# Editing a nanobody against a BrnT family toxin

The surface covered by this nanobody lies near the N-terminus of its target, a bacterial BrnT family toxin. It consists of a helix bearing both nonpolar and charged side chains, a short loop, and the charged beginning of another helix.

Target sequence: MTVKKLIWDGWNIEHIARHNVTKDEVEELCTYQPIVEKGYGGRIRLIGPTNSGRMLGIVLAPKSDKIYYVVTARPASRKERKAYEQKNTKI

Starting nanobody (VHH): DVQLVESGGGLVQPGGSLRLSCAASESISSSSVMAWYRQGPGEQRELVAVILSNGKTDYADSVKGRFTISRDNAKNMVYLLMSNLRPEDTAVYYCNRAREPPWGQGTQVTVSS

Co-folded model of the target and the binder:
Amino acid sequence: MTVKKLIWDGWNIEHIARHNVTKDEVEELCTYQPIVEKGYGGRIRLIGPTNSGRMLGIVLAPKSDKIYYVVTARPASRKERKAYEQKNTKI
Amino acid sequence: DVQLVESGGGLVQPGGSLRLSCAASESISSSSVMAWYRQGPGEQRELVAVILSNGKTDYADSVKGRFTISRDNAKNMVYLLMSNLRPEDTAVYYCNRAREPPWGQGTQVTVSS
Repeated sequence: MTVKKLIWDGWNIEHIARHNVTKDEVEELCTYQPIVEKGYGGRIRLIGPTNSGRMLGIVLAPKSDKIYYVVTARPASRKERKAYEQKNTKI
Repeated sequence: DVQLVESGGGLVQPGGSLRLSCAASESISSSSVMAWYRQGPGEQRELVAVILSNGKTDYADSVKGRFTISRDNAKNMVYLLMSNLRPEDTAVYYCNRAREPPWGQGTQVTVSS
């Protein structure tokens, strides 16, 4: 999956701030080849680390080719961490 | 619960600087997210900057690189340092705990030559 641009506004910046996440952390995650899962309603979930190693779960809504709106971002759940670990234990 | 009083606004020329202050009536928890908002004539209130509980900051694209939010928990203060001001920055500025009512009176910033 390739992300060309993330769309930010005051609403989603403030929303993820409540989960102690910055837009820079979300941008970092997209550069580390996160695992991608299908979400409801055409949304996409990303799970992966930031530069500091912090694991996040991110929900994106597609807007156009490779352009996404950030719906939410928060520290990864136990289930999300397991999914990431399983994919990253390949030979 | 916590009352927040904004100050430091005024009339400034384009390219100028101002520092806004937000005084809290009681201790601001280090776990609280604090933010600055602004409302221009006929516009909805919009987020300007946010400072997270871990000290990280985030900004609206329109002000990034020009504005700096900071906090001093020992003094129960939140600040917004505004640089290279433009006429479109003209607004009433409010600080708040992530859109929690009630809002203060705000402080007017006017950028005009």

All structures and binding outcomes here are in silico predictions, not measurements. Numbering is sequential along each chain and follows no antibody scheme.

In the starting model, the binder's framework Leu47 lay against target Gly10, Ile13 and Glu14, while its Tyr37 and Arg99 made polar contacts with Glu14. Binder Val33, Val50 and Leu52 gathered around target Ala17. The binder's CDR2 followed the target loop from Asn20 to Thr22, and framework Asp61 and Lys64 formed salt bridges with target Lys23 and Asp24, respectively.

Each variant was built on, and compared with, the best design so far, called the parent. All edits were in the binder.

## p.Val50Asp/p.Ser53Asp/p.Asp58Leu

These three CDR2 edits were predicted to impair binding, and the starting design remained the parent. Val50 had touched target Ala17, Ser53 had hydrogen-bonded to target Asn20, and Asp58 had contacted target Ile13, Thr22 and the Lys23 backbone. The variant could not be placed reliably. A charge beside Ala17 may have been costly, as may leucine's inability to form side-chain hydrogen bonds.

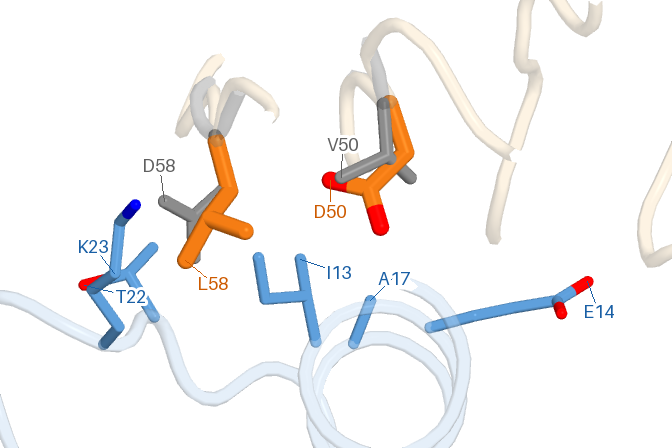
The p.Asp58Leu and p.Val50Asp edits are laid onto the parent's pose, with old side chains gray, new ones orange and target residues, including Ile13, Ala17 and Lys23, blue. These views use one predicted model apiece and draw its polar contacts as dashes; the description keeps to bonds found in a majority of the models.

## p.Lys56Gly

With glycine at CDR2 position 56, computed binding stayed about level, and the edit was not kept. Lysine had rested against target Thr22, which glycine only grazed. That packing apparently contributed little.

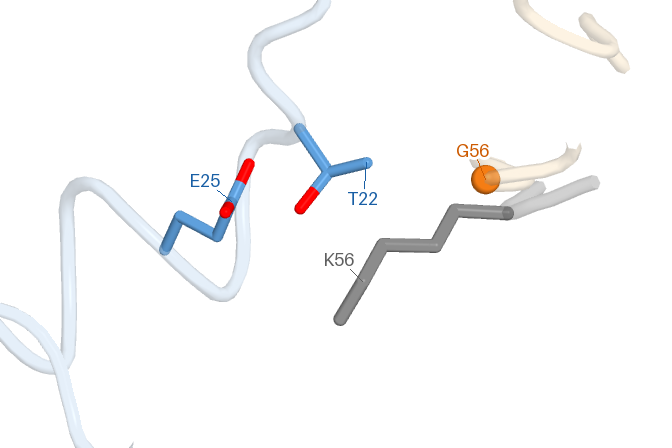
The p.Lys56Gly edit is shown with target Thr22 and Glu25.

## p.Lys56Thr/p.Ala98Thr/p.Arg99His

Computed binding went down with this trio, which was discarded. In the parent, Lys56 met target Thr22, the backbone of CDR3's Ala98 bonded to target Arg18, and Arg99 formed a salt bridge with target Glu14. No dependable pose emerged. Branched threonine or a histidine ring might have fitted poorly near the helix, but the effects could not be separated.

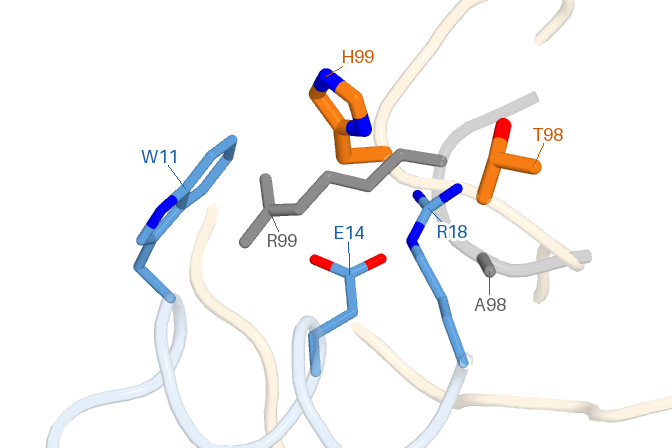
The p.Arg99His and p.Ala98Thr edits are superposed on the parent's pose near target Trp11, Glu14 and Arg18.

## p.Ser30Gly/p.Thr57Ala/p.Ala98Ser/p.Arg99Asn

This combination was predicted to improve binding and became the parent. Position 30 in CDR1 had no stable target contact before or after, and position 57 in CDR2 still only brushed target Thr22.

The visible changes centered on CDR3. Asn99 hydrogen-bonded to target Glu14 through its own backbone, replacing arginine's packing and salt bridge. Ser98 lost alanine's backbone bond to target Arg18, but binder Arg97 gained one, and binder Val33 now reached Arg18 too. The loop may have settled better against the helix. No single edit could be credited, though the salt bridge was evidently dispensable in this combination.

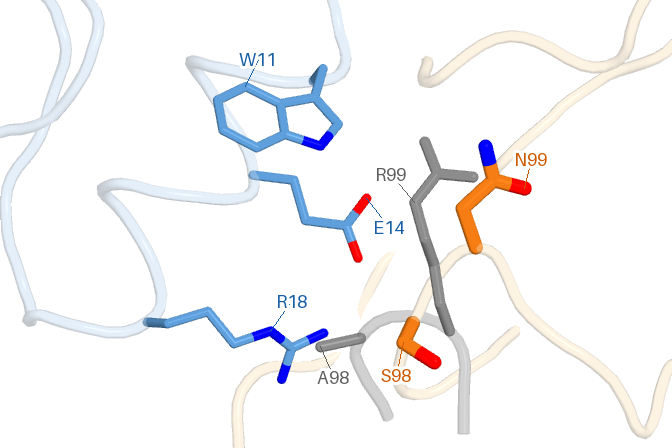
The p.Arg99Asn and p.Ala98Ser edits appear with target Trp11, Glu14 and Arg18.

## p.Leu52Val

Shortening this CDR2 residue sent computed binding sharply down, so leucine stayed. It had spanned target Ala17, Asn20 and Val21, where helix turns into loop, whereas the valine variant had no trustworthy pose. Valine is also hydrophobic, but is shorter and branches closer to the backbone. The site therefore seemed to need leucine's particular reach and shape.

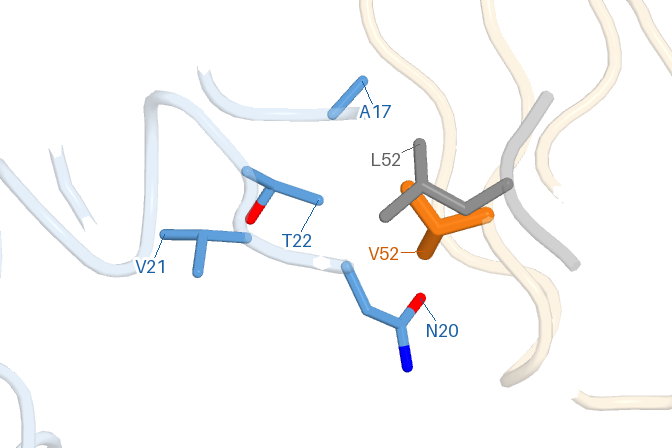
The p.Leu52Val edit is shown beside target Ala17, Asn20, Val21 and Thr22.

## p.Val33Thr/p.Ser53Arg/p.Asp58Glu/p.Tyr59Gly

Together these edits were predicted to impair binding severely and were dropped. The parent's Val33, in CDR1, covered target Ala17 and Arg18, its Ser53 bonded to target Asn20, and both Asp58 and Tyr59 bonded to target Lys23. The variant's placement was uncertain. Threonine may have made a nonpolar contact too polar, while glycine could have loosened the strand facing Lys23.

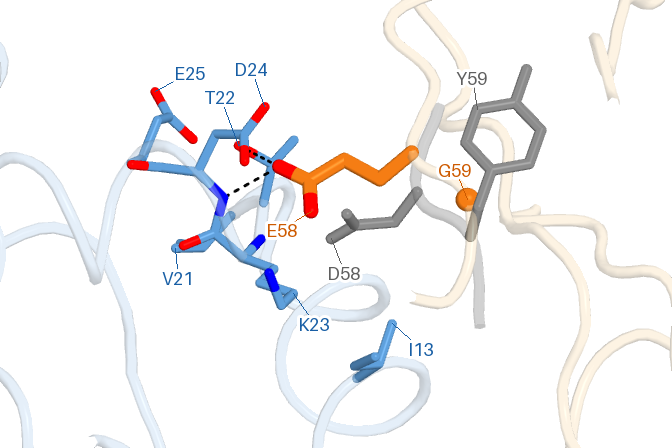
The p.Asp58Glu and p.Tyr59Gly edits are drawn with target Ile13 and the stretch from Val21 to Glu25.

## p.Val33Leu/p.Ser53Asn/p.Ser98His

Computed binding fell steeply with this set, leaving the parent in place. Ser53 had bonded to target Asn20, while Val33 and, more lightly, Ser98 had touched the target helix around Arg18. With no reliable new pose, one could only suspect that larger side chains at 33 and 98 crowded the helix.

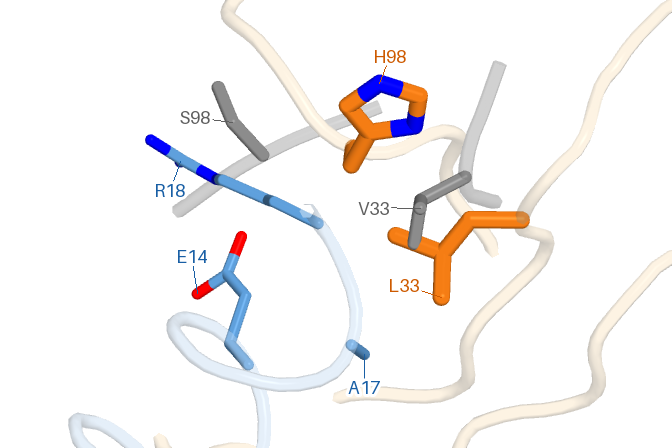
The p.Val33Leu and p.Ser98His edits appear near target Glu14, Ala17 and Arg18.

## p.Tyr59Phe

Removing this CDR2 hydroxyl left predicted binding essentially unchanged, and tyrosine was retained. The hydrogen bond to target Lys23 came from the binder's backbone, so phenylalanine made it too. Binder Leu52 lost contact with target Val21 at no evident cost.

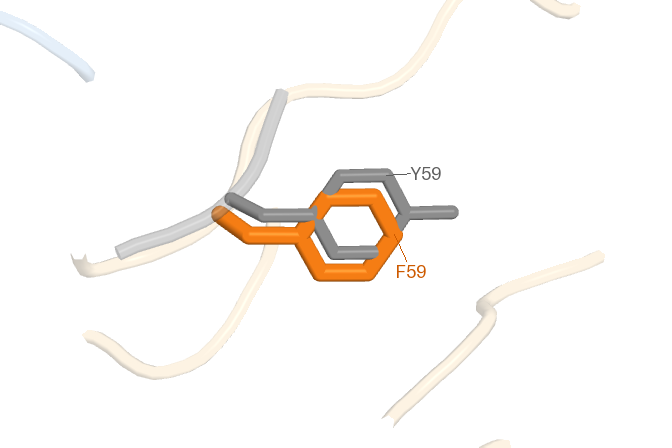
The p.Tyr59Phe edit is shown with no target residue near enough to draw.

## p.Leu52Asp/p.Ser53Arg/p.Tyr59Phe/p.Ser98Gly

A large drop in computed binding followed these edits, and none was adopted. The model gave no convincing pose to compare with the parent's contacts at target Ala17, Asn20 and Lys23. Phe59 had been tolerated alone, whereas position 52 had already proved sensitive. Replacing its nonpolar packing with a carboxylate was a likely cause, although Arg53 or Gly98 could have contributed.

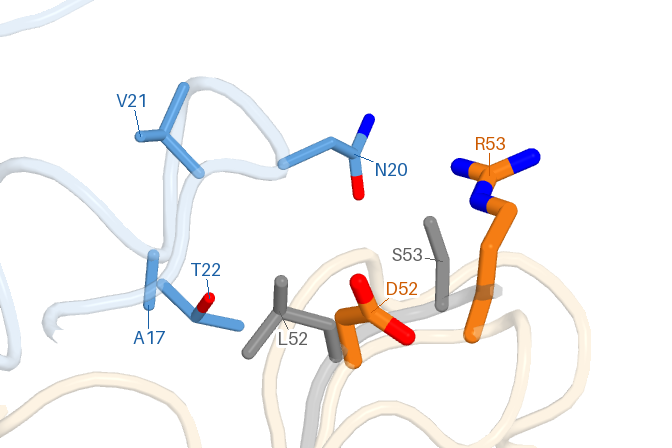
The p.Leu52Asp and p.Ser53Arg edits are laid onto the parent's pose by target Ala17, Asn20, Val21 and Thr22.

## p.Asn54His

Histidine at this CDR2 position was predicted to impair binding and was not kept. Asparagine had only skimmed target Asn20, while the new ring packed against it. The contacts did not explain the loss, a reminder that more contact need not mean a better design.

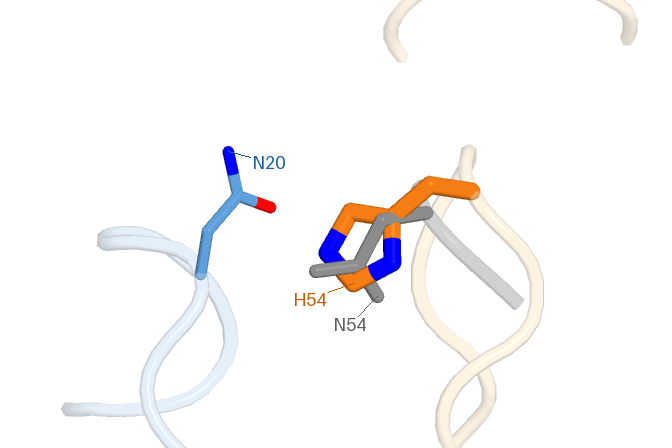
The p.Asn54His edit is shown next to target Asn20.

## p.Ser32Asn/p.Ser53Asn/p.Asp58Ser

Computed binding went up with these three edits, and all were carried forward. The hydrogen bond to target Asn20 moved from CDR2 to CDR1: Asn32 formed one where serine had made no lasting contact, while Asn53 lost the one Ser53 had made. Ser58 kept aspartate's bond to the target Lys23 backbone but gave up its packing around target Ile13, Thr22 and Lys23. Binder Val50 also eased away from target Ala17, and Leu52 from target Val21.

Asparagine's amide can both donate and accept hydrogen bonds, which suits another asparagine. Serine may have satisfied the target backbone without the cost of shielding a charge from water. Neither explanation was tested alone.

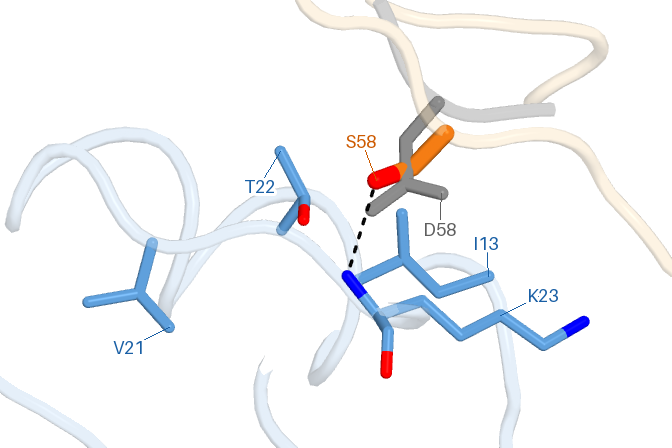
The p.Asp58Ser edit is drawn with target Ile13, Val21, Thr22 and Lys23.

## p.Lys56Gly

On the new parent, this edit was predicted to improve binding and was retained. Lys56 had by then added a salt bridge with target Glu25 to its packing on Thr22. Glycine lost the bridge and hardly reached Thr22, and binder Val33 stopped packing against target Arg18.

These losses did not explain the gain. Glycine's flexibility may have suited CDR2 once its neighbors had changed. Since the same edit had earlier been neutral, its value appeared to depend on context.

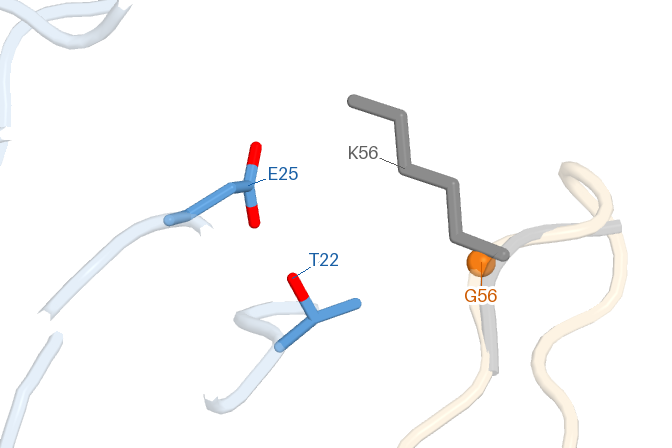
The p.Lys56Gly edit is shown in this parent with target Thr22 and Glu25.

## p.Asn32Arg/p.Asn54Asp/p.Gly56Leu

This variant was predicted to impair binding greatly and was set aside. The parent's Asn32 had bonded to target Asn20, while Asn54 and Gly56 lay lightly against the target loop. The new pose was unreliable. Long arginine may have disrupted the Asn20 bond, and leucine would have removed glycine's flexibility.

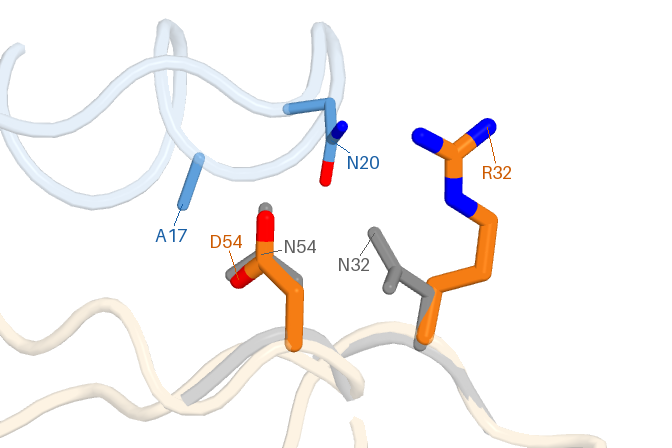
The p.Asn32Arg and p.Asn54Asp edits are superposed on the parent's pose near target Ala17 and Asn20.

## p.Val50Ile/p.Gly56Ser/p.Ala57Phe/p.Ser58Arg

Enlarging these four CDR2 residues drove computed binding far down, so the parent stood. Val50 had been just within reach of target Ile13 and Ala17, Gly56 and Ala57 had brushed target Thr22, and Ser58 had bonded to the target Lys23 backbone. No credible pose was found. Light contact may not have meant spare room, and arginine could have put an unwelcome positive charge near Lys23.

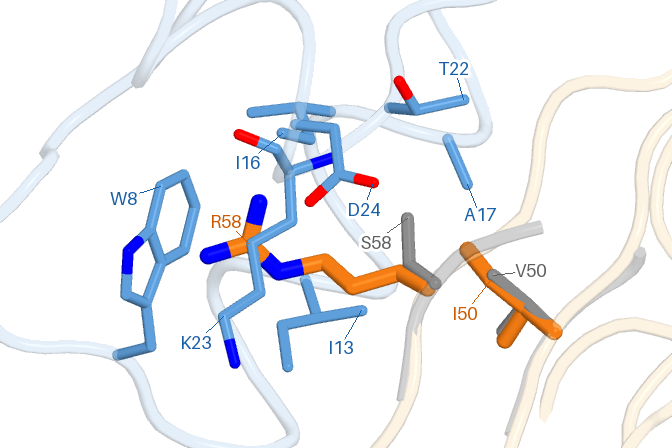
The p.Ser58Arg and p.Val50Ile edits are laid onto the parent's pose among target residues including Ile13, Ala17 and Lys23.

## p.Val33Ile/p.Leu52Phe/p.Ser58Lys/p.Ser98Ile

These edits were predicted to impair binding heavily and were rejected. Val33 and Leu52 had shared target Ala17, Ser58 had held the target Lys23 backbone, and Ser98 had skimmed the helix. The variant could not be positioned with confidence. Extra bulk around Ala17 and a lysine near Lys23 were both plausible causes.

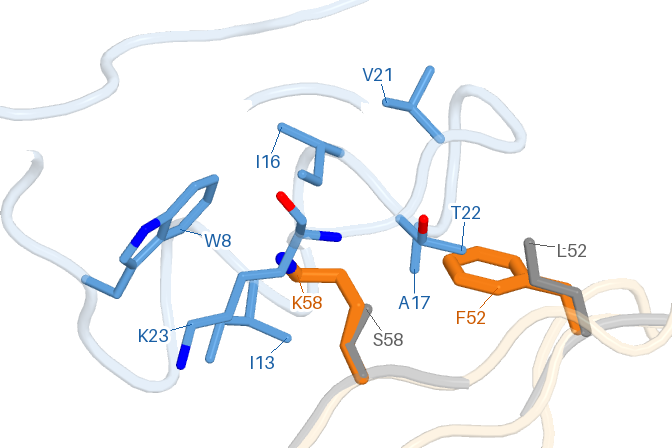
The p.Leu52Phe and p.Ser58Lys edits are superposed on the parent's pose, with target residues including Ala17, Val21 and Lys23.

## p.Val33Tyr/p.Arg97Glu/p.Asn99His

Computed binding dropped markedly with this trio, and the parent was unchanged. Its Val33 had touched target Ala17, its Arg97 had grazed target Glu14, and its Asn99 backbone had bonded to that glutamate. The variant lacked a dependable pose. Tyrosine may have been too large for the Ala17 site, and Glu97 might have been repelled by Glu14.

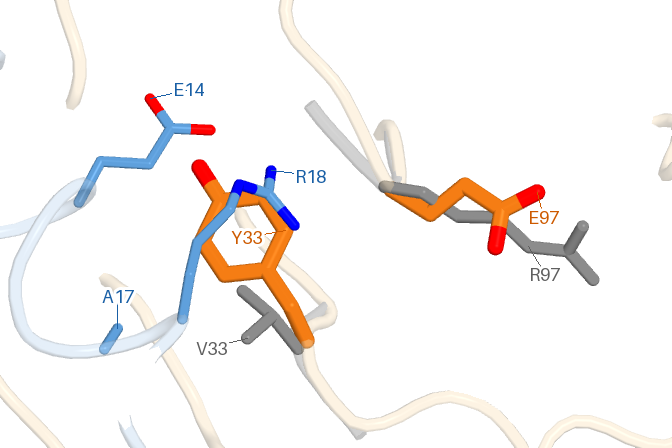
The p.Val33Tyr and p.Arg97Glu edits are laid onto the parent's pose beside target Glu14, Ala17 and Arg18.

## p.Arg97Tyr

Tyrosine at this CDR3 position lowered computed binding, so arginine remained. In this parent, Arg97 made only marginal contact with target Glu14, whereas Tyr97 formed a backbone hydrogen bond to target Arg18. That new bond did not account for the decline. Arginine may have helped through longer-range attraction to Glu14 or by shaping CDR3.

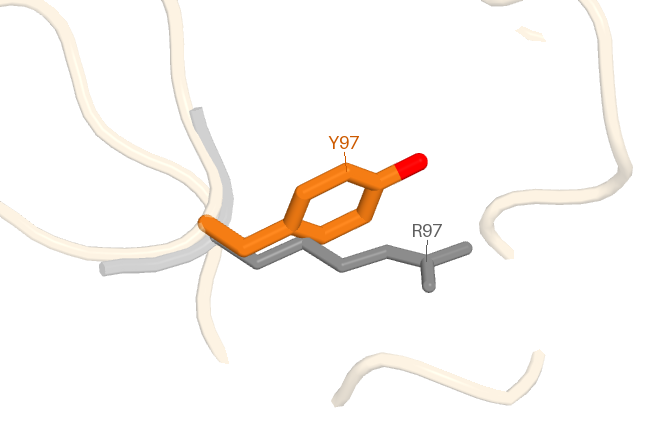
The p.Arg97Tyr edit is shown without target residues, none being close enough to draw.

## p.Asn32Trp/p.Tyr59Asn/p.Asn99Tyr

This set was predicted to impair binding substantially and was not carried forward. In the parent, these positions had hydrogen-bonded to target Asn20, Lys23 and Glu14, respectively. The variant's pose was too uncertain to show which bonds survived. Large rings at 32 and 99 may have crowded the polar contacts, and losing the ring at 59 may have unsettled the backbone there.

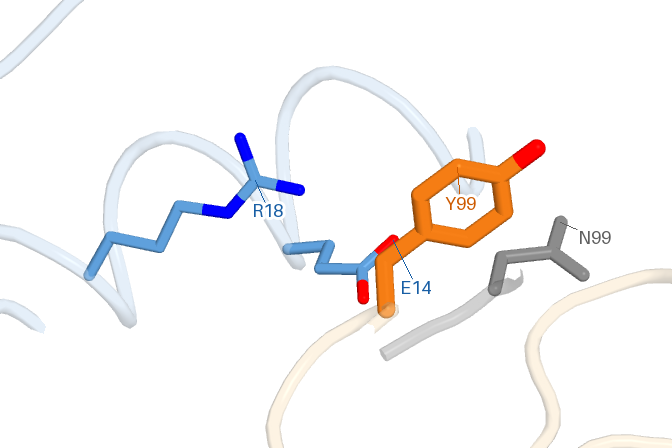
The p.Asn99Tyr edit appears with target Glu14 and Arg18.

## The resulting design

The best design combined p.Ser30Gly/p.Ser32Asn/p.Ser53Asn/p.Lys56Gly/p.Thr57Ala/p.Asp58Ser/p.Ala98Ser/p.Arg99Asn. It was predicted to bind far better than the starting nanobody, and its interface was modelled with confidence.

Final sequence: DVQLVESGGGLVQPGGSLRLSCAASESISGSNVMAWYRQGPGEQRELVAVILNNGGASYADSVKGRFTISRDNAKNMVYLLMSNLRPEDTAVYYCNRSNEPPWGQGTQVTVSS

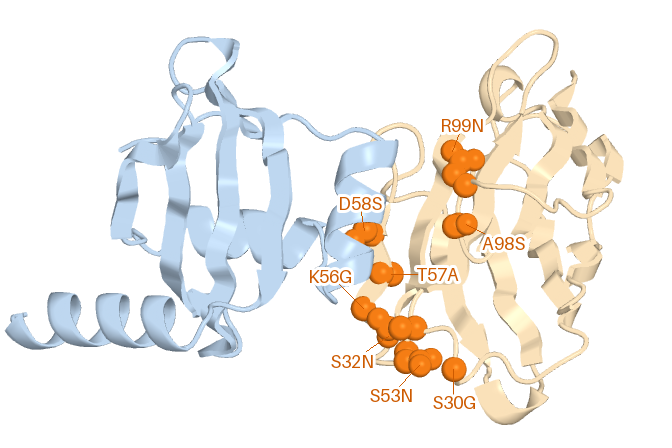
The whole final complex is shown with the target pale blue, the binder pale orange and side chains that differ from the start as orange spheres.

## What this target wants from a binder

The predictions favored a close, modestly sized nonpolar fit around target Ala17, supplied by binder Val33 and Leu52. The evidence was strongest for leucine, since even valine was poorly tolerated at 52. Every variant altering Val33 also fared badly, though always alongside other edits.

The framework supplied Leu47 against target Gly10 and Ile13, Tyr37 against target Glu14, and Asp61 and Lys64 opposite target Lys23 and Asp24. These contacts persisted but were never tested by editing.

Around this core, the predictions favored compact, neutral hydrogen-bonding residues, all introduced in combinations: Asn32 for target Asn20, Ser58 for the target Lys23 backbone, and Asn99, whose backbone met target Glu14. Position 59 bonded to target Lys23 through its backbone and accepted tyrosine or phenylalanine. Glycine was preferred at 56 once its surroundings had changed.

Single edits argued against valine at 52, histidine at 54 and tyrosine at 97. Combined edits suggested, less firmly, avoiding charge or bulk around target Ala17, long basic side chains at binder position 58, and large ones at 32, 98 and 99, where the best design used asparagine or serine.